The target is an excisionase-family DNA binding domain protein from Burkholderiales.

Target sequence: MSTPTESVLTVKEVADYLRVNQRTVYRLAVERRLPGFKVGATWRFKRGDIDAWIAAQSSAIASPDAAAAPGEGRKT

Starting nanobody, numbered sequentially along the chain: QLQLVESGGGLVQAGGSMRLSCAASGTIEANVNGWHRQAPGKQRELVAKIFLHRTGYDDSVKGRFTISRDNTKNTVYLQMNSLKVEDTAVYYCAAAVLTGGRKVYWGQGTQVTVSS

Co-folded model of the target and the binder:
């Protein structure tokens, strides 16, 4: 029996966790916007990676400073 | 390319309520969405943010403003209650899409004027 501390989630489990449609989870994974990996034809997600991704998103919108992508360049 | 269009602003009396809407041109479910405001002569400041089911608010609006979203309509809302004159500002909808690098999209803004 392997360690229980790092959960590996399915698309359905991530969808339930994030409260989004499974189709959205699949799309985000294929587009490399959600951290995941394939096992054969299926997507799997480490719970820790999902939590880190959530934390990173929470800080992304904090300031209208120069953090925008170069193509957004609306600097002084 | 994500486009954001704010609506719902206008003139309101102090103590009143107003709902702002931000319609997105694509899915918003996994984006960080937020509202900023810029009062005359001040820097733009974050008012509220939502990511999945987690929300955050500036202390000046806690208990009065509520951010929410409808993923089926790709729309983010800001319900503003108990409005004060100091809430007068241009309100901007923002969305962050994180795919290795940060990309932040902004709407054009909607004016909210609170009269006493």
């Amino acid at each position: 029996m392997s360690t229980p501390t790092e959960s590996v989630l399915t698309v359905k489990e991530v969808a339930d966790y994030l409260r989004v449609n499974q189709r959205t989870v699949y799309r985000l994974a294929v587009e490399r916007r959600l951290p995941g990996f394939k096992v054969g034809a299926t997507w799997r997600f480490k719970r820790g990676d999902i939590d880190a991704w959530i934390a990173a998103q929470s800080s992304a919108i904090a300031s209208p400073d120069a953090a925008a992508a170069p193509g957004e360049g609306r600097k002084t | 390319q994500l486009q954001l269009v704010e609506s719902g602003g206008g003139l309101v009396q102090a103590g009143g309520s107003m709902r702002l809407s931000c319609a997105a041109s694509g899915t918003i479910e996994a984006n960080v969405n937020g509202w900023h405001r810029q009062a005359p002569g001040k820097q733009r400041e974050l008012v509220a943010k939502i990511f999945l089911h987690r929300t955050g608010y500036d202390d000046s609006v806690k208990g009065r403003f509520t951010i929410s979203r409808d993923n089926t309509k790709n729309t983010v809302y800001l319900q503003m209650n108990s409005l004060k004159v100091e809430d007068t500002a241009v309100y901007y909808c923002a969305a962050a899409v994180l795919t290795g690098g940060r990309k932040v999209y902004w709407g054009q803004g909607t004016q909210v004027t609170v009269s006493s």

All structures and effects described here come from computational prediction of the interface, not from measurement.

The first mutant, E29N in CDR1 of the binder, has a negative predicted consequence for complex formation. It replaces an acidic side chain with a shorter, neutral amide. Neither version can be placed reliably on the target, so contacts cannot explain the loss. The starting design remains the template, the best design so far and the one on which each new mutant is built.

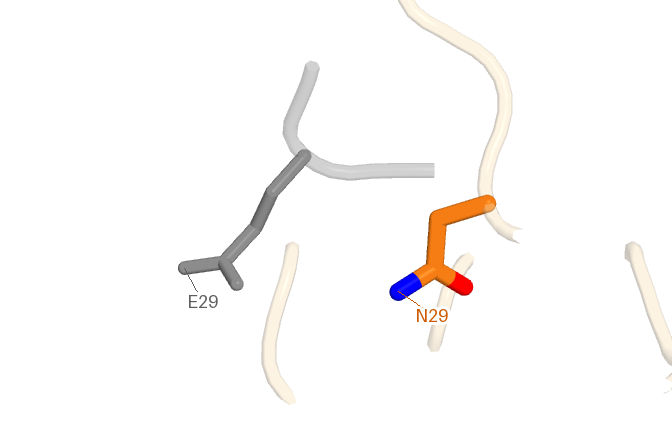
Close-up of E29N with the old binder laid onto the new pose, the old side chain in gray and the new in orange; target residues, blue in other close-ups, are too distant to be drawn. Dashes in these pictures mark polar contacts in a single prediction; the text goes by what most predictions agree on, which may be fewer bonds.

Compared with the template, T99E in CDR3 is computed to leave binding about level. The mutation puts a negative charge in place of a small polar group. The binder's position on the target is uncertain both before and after, and T99 is retained.

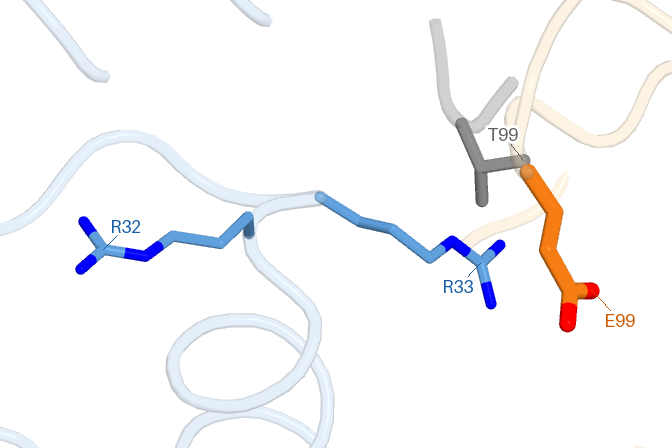
Binder mutation T99E, with target residues R32 and R33.

The L98W mutant's modelled grip on the target is about as tight as before. Enlarging this CDR3 leucine to an indole offers more hydrophobic surface, but still produces no well-defined complex. The template is unchanged.

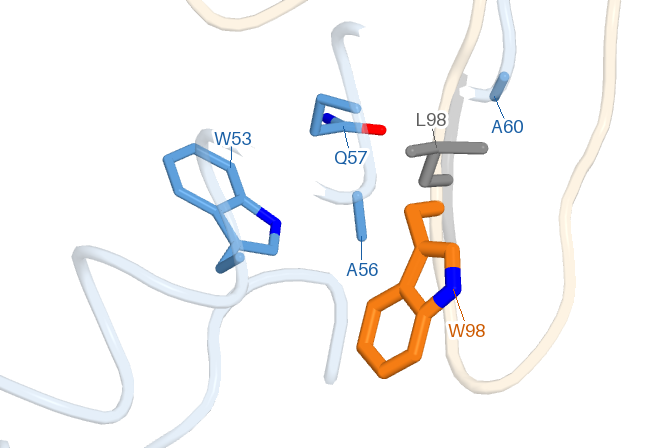
Binder mutation L98W, with target residues W53, A56, Q57 and A60.

With R54F in CDR2, affinity is expected to increase. The binder, which had no dependable placement with arginine here, now settles on the target with F54 against I54 of a target helix. An aromatic ring plausibly suits that aliphatic side chain better than a flexible, charged arginine does. R54F is carried forward into the template.

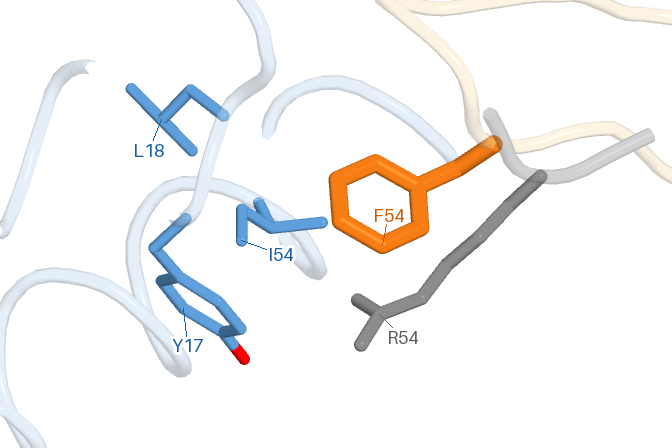
Binder mutation R54F, with target residues Y17, L18 and I54.

For H53Y, at the adjacent CDR2 position, the predicted consequence is a large loss in binding. In the template, H53 lies against target L18 and R19 and hydrogen bonds to the L18 backbone, where a helix gives way to a loop. With tyrosine, the complex is no longer well defined. The larger ring may be unable to reproduce the imidazole's fit and bonding geometry, and H53 stays.

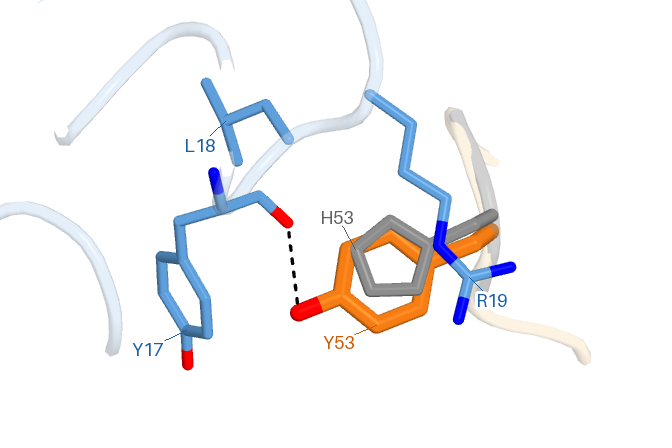
Binder mutation H53Y, with target residues Y17, L18 and R19.

Set against the template, F51L in CDR2 gives a negative computed outcome for binding. F51 rests on the helical target residues W53, I54 and Q57, whereas the leucine mutant cannot be positioned with confidence. This suggests that the broad phenyl ring helps seat the binder on the helix. The mutation is not kept.

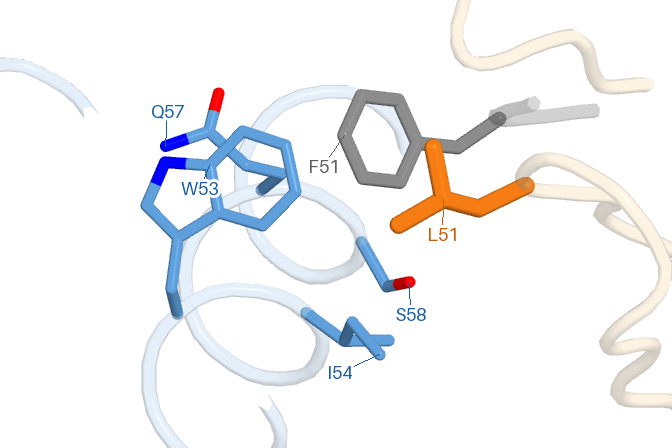
Binder mutation F51L, with target residues W53, I54, Q57 and S58.

The L98F mutant is predicted to hold the target neither more nor less tightly. L98 in CDR3 touches target Q57, and phenylalanine extends that contact to A60. Meanwhile, binder A96 loses target A60 and binder T99 loses target R33, so the larger ring appears to redistribute contact without adding much. The template keeps L98.

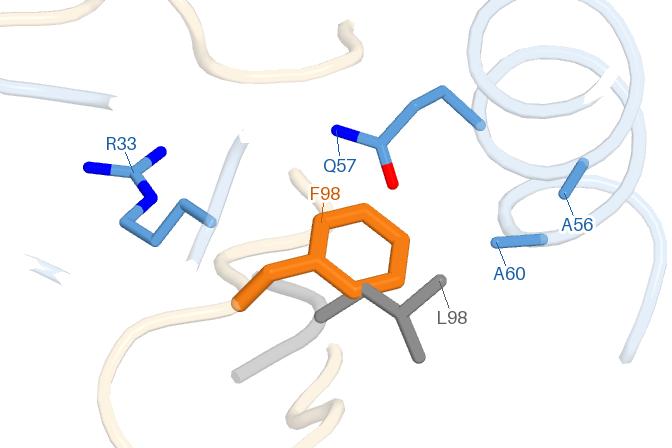
Binder mutation L98F, with target residues R33, A56, Q57 and A60.

After N33E in CDR1, predicted affinity stays about where it was. Both side chains only graze target I61. Elsewhere, binder F54 gains target Y17, while binder A30 and L52 part from target L28 and W53, respectively, and binder K49 loses a hydrogen bond to the target S58 backbone. These changes have little net effect, and the mutation is not adopted.

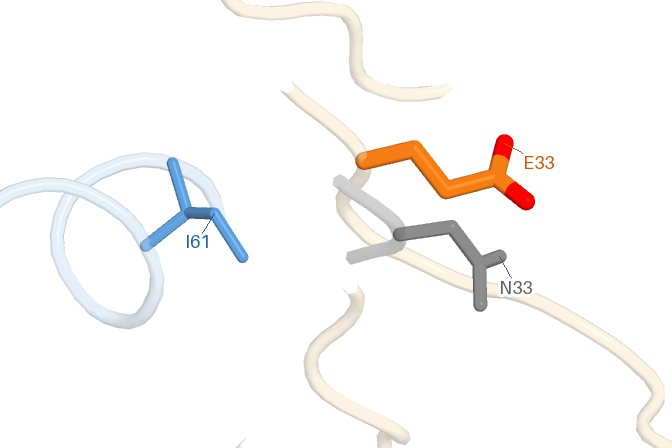
Binder mutation N33E, with target residue I61.

L52F in CDR2 brings a large predicted gain in complex formation. Leucine contacts target L18 and W53; phenylalanine keeps both and also reaches V20. The ring probably fills more of this hydrophobic patch, which joins residues far apart in the target sequence. Binder E29 also comes to touch target V20 and binder F54 meets target Y17, although binder A96 leaves target A60. L52F joins R54F in the template.

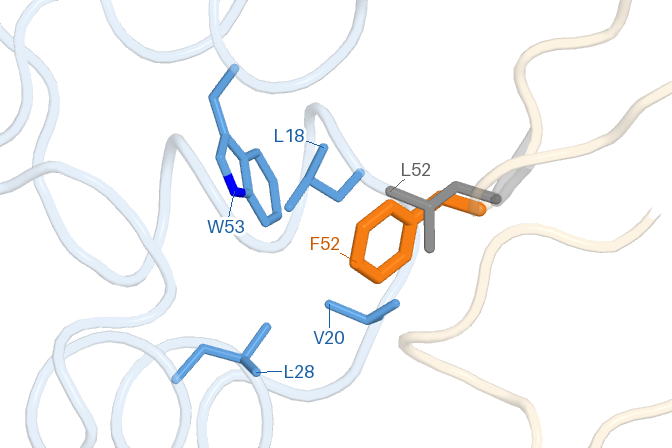
Binder mutation L52F, with target residues L18, V20, L28 and W53.

Relative to this new template, F51Q is computed to be strongly negative for binding. Where F51 spans target W53, I54 and Q57, glutamine retains only I54. A flexible polar amide seems a poor substitute for a flat, nonpolar face on this part of the helix. F51 is kept.

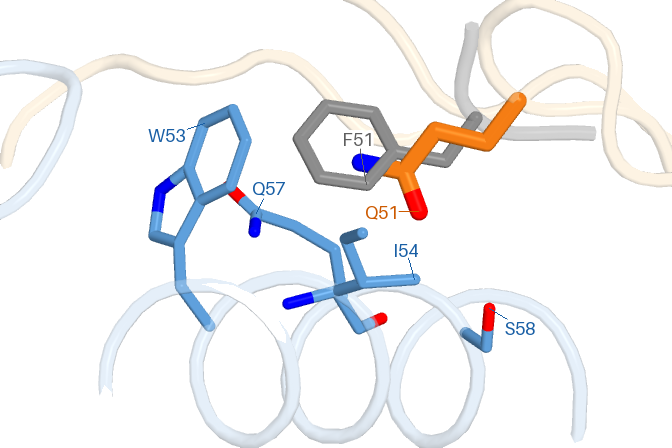
Binder mutation F51Q, with target residues W53, I54, Q57 and S58.

The K49Q mutant's predicted grip is looser than the template's. K49 in CDR2 lies along target S58 and I61, and glutamine touches only I61. Because neither target residue is charged, the loss may reflect the shorter reach of glutamine, although a role for the missing charge cannot be excluded. The lysine remains.

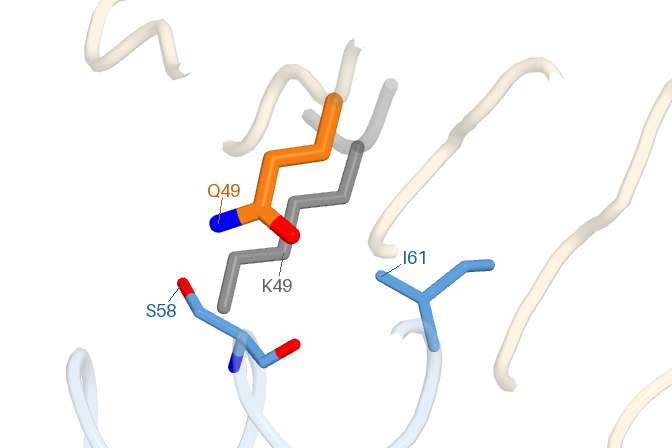
Binder mutation K49Q, with target residues S58 and I61.

With H53V, affinity is expected to fall sharply. Valine still touches target R19, but gives up both the contact with L18 and the hydrogen bond to its backbone. Its short, branched side chain has no polar group to offer the end of the helix, which probably contributes to the loss. The template is unchanged.

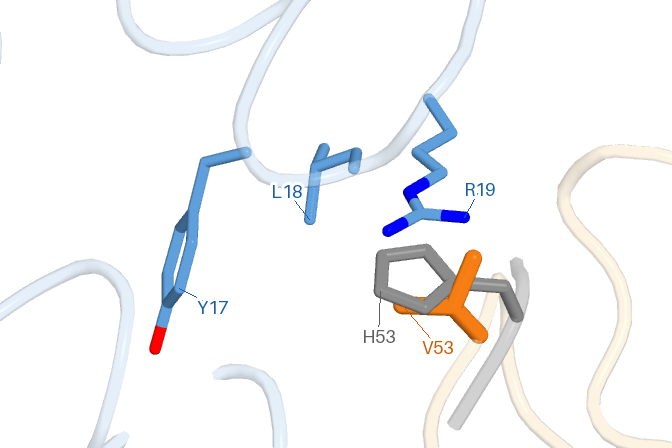
Binder mutation H53V, with target residues Y17, L18 and R19.

The modelled consequence of F51Y is a large loss in binding. Tyrosine keeps target I54 and picks up S58, but leaves W53 and Q57. Binder L46 gains target I61, while in CDR3, A94 and R102 lose target I61 and A60, respectively. Aromatic character alone is evidently insufficient here, and the added hydroxyl may displace the ring because it is too bulky or too polar to bury. F51 stays.

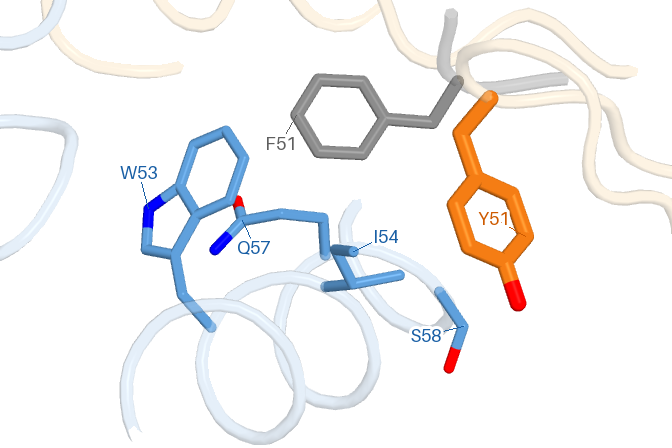
Binder mutation F51Y, with target residues W53, I54, Q57 and S58.

The double mutant carrying H53Q and L98V is computed to bind less well than the template. Q53 forms hydrogen bonds to target R19 and the Y17 backbone and still lies against R19, but lacks the histidine's interactions with L18. V98, like L98, touches target Q57 and bonds through its own backbone to target R33. The contacts point toward position 53 as the cause, though neither mutation is tested alone. Neither is carried forward.

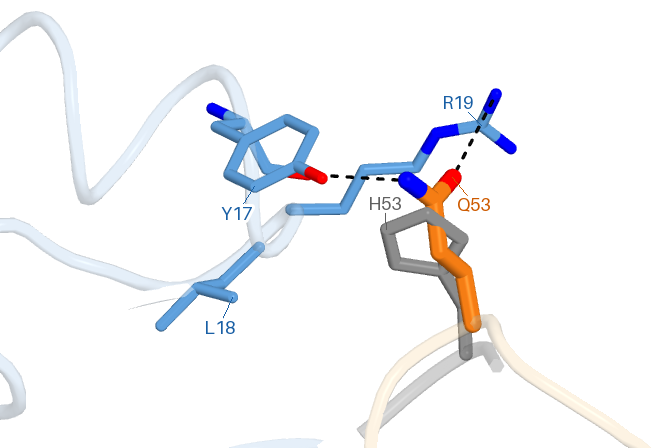
Binder mutation H53Q, with target residues Y17, L18 and R19.

F51L, now made on the template containing F52, loosens the predicted hold on the target. This time a complex can be defined, but the binder shifts within it. Leucine maintains contact with target I54 and Q57 and loses W53, as glutamine and tyrosine also did. That shared loss suggests that the contact between phenylalanine and the target's tryptophan matters, and F51 is retained.

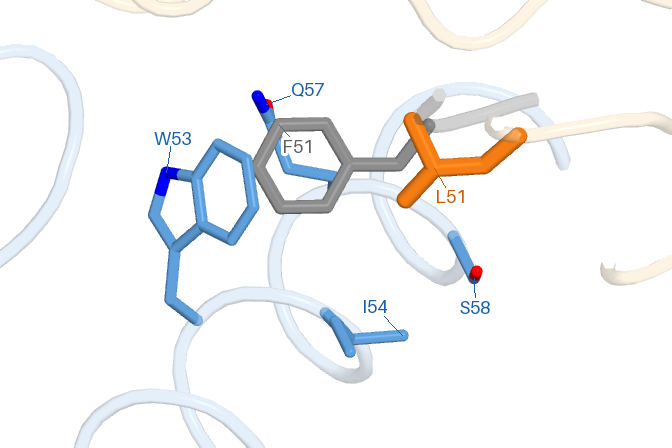
Binder mutation F51L, with target residues W53, I54, Q57 and S58.

With V32P in CDR1, affinity is predicted to rise. Proline keeps the valine's contacts with target Q57 and I61 but not S58. Nearby, the backbone of binder A30 and the side chain of binder N31 form new hydrogen bonds to target R33, and binder A96 regains target A60. Since proline restricts the backbone, the benefit may come from shaping the loop so that its neighbours engage. V32P enters the template.

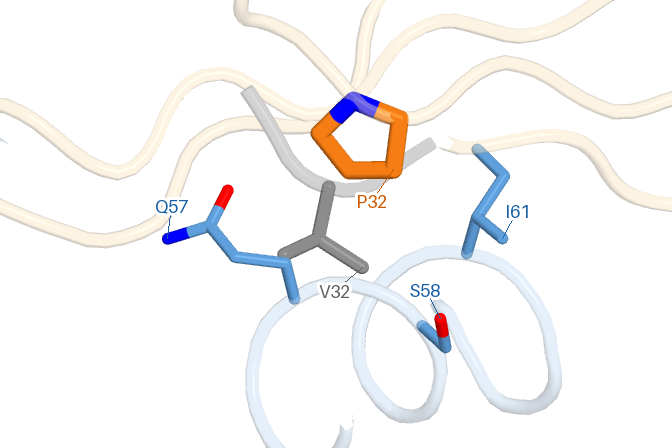
Binder mutation V32P, with target residues Q57, S58 and I61.

H53R makes essentially no difference to predicted complex formation. Arginine preserves the contacts with target L18 and R19 and hydrogen bonds to the backbone of Y17 instead of L18, while bringing its positive charge close to that of R19. Unlike the other replacements here, it both touches L18 and bonds to the target backbone, which may be why it is tolerated despite the likely repulsion. The template keeps H53.

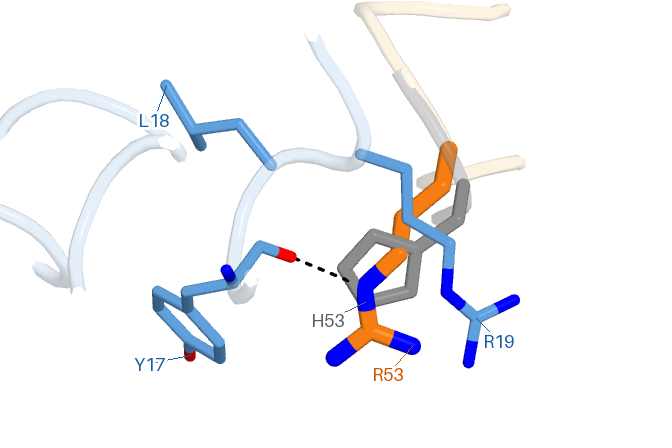
Binder mutation H53R, with target residues Y17, L18 and R19.

Against the template, N33M in CDR1 together with T99R in CDR3 has a positive computed outcome for binding. Binder M33 only brushes target I61, as the asparagine did. T99 touched target R33, whereas R99 has no persistent partner, and binder N31 loses its hydrogen bond to target R33. The contacts do not explain the gain, and neither mutation can be credited separately. Both are carried forward.

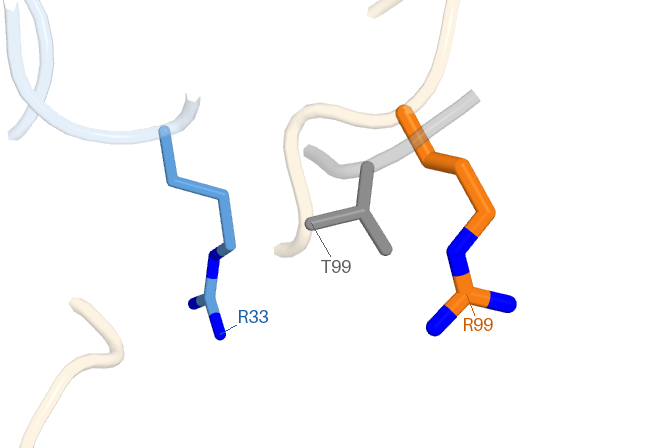
Binder mutation T99R, with target residue R33.

Made on this updated template, the F51L mutant has a looser modelled grip. Leucine again touches target I54 and Q57 without reaching W53. In addition, the backbone of binder A30 loses its hydrogen bond to target R33, and binder R99 comes close to that same positively charged residue. The intervening mutations have not removed the preference for phenylalanine, so F51 stays.

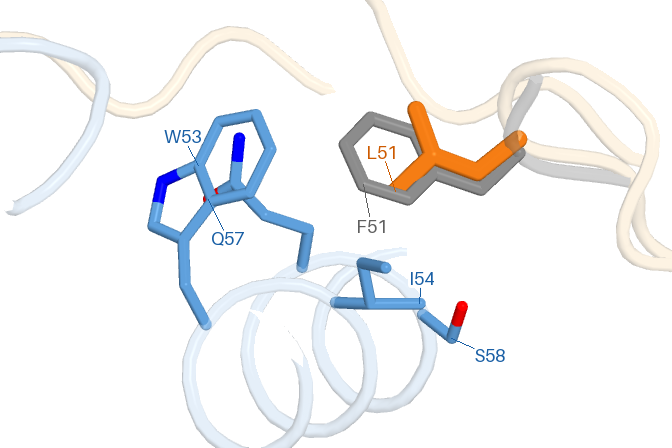
Binder mutation F51L, with target residues W53, I54, Q57 and S58.

The best design overall carries V32P, N33M, L52F, R54F and T99R. It is predicted to bind far better than the starting nanobody, and its interface is modelled with confidence.

Final sequence: QLQLVESGGGLVQAGGSMRLSCAASGTIEANPMGWHRQAPGKQRELVAKIFFHFTGYDDSVKGRFTISRDNTKNTVYLQMNSLKVEDTAVYYCAAAVLRGGRKVYWGQGTQVTVSS

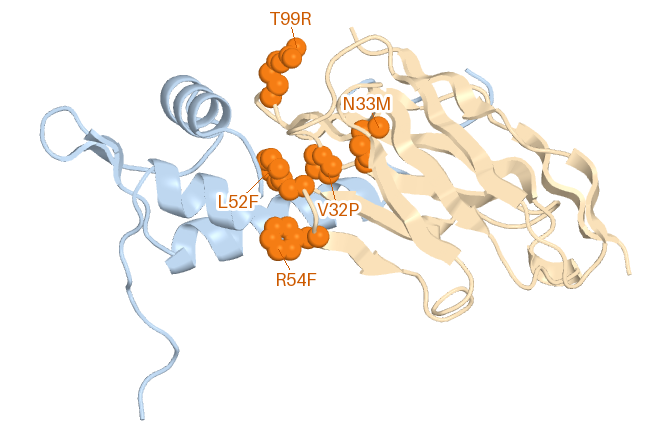
The whole final complex, with the target in pale blue, the binder in pale orange and the side chains that differ from the start as orange spheres.

The predictions favor a binder that presents an aromatic CDR2 to the largely hydrophobic surface formed by target Y17, L18, V20, W53 and I54. Phenylalanine is the preferred residue among those tried at binder positions 51, 52 and 54: F51 covers target W53, I54 and Q57, F52 bridges L18, V20 and W53, and F54 lies against Y17 and I54. Binder position 53 does best with histidine or arginine, polar side chains that can lie along target L18 and R19 and reach the backbone, although the histidine's hydrogen bond is not evident in the final model. Lysine is favored over glutamine at binder position 49, beside target S58 and I61.

Around this core, the predictions favor proline at binder position 32, against target Q57 and I61. In the same loop, A30 meets target L28 and R33, and E29 hydrogen bonds to target T24. The target stretch from A60 to A66 is met by CDR3 residues A94, A96, L98, R102 and V104 and by framework residues H36, L46 and W106. Of these, only L98 is varied, and larger rings there bring no predicted benefit. Binder M33 and R99 are favored as a pair, for reasons the contacts leave open.

The changes to avoid, according to the predictions, are above all glutamine or tyrosine at binder position 51 and tyrosine or valine at position 53. Even the conservative replacement of F51 by leucine lowers predicted binding on every template where it is made.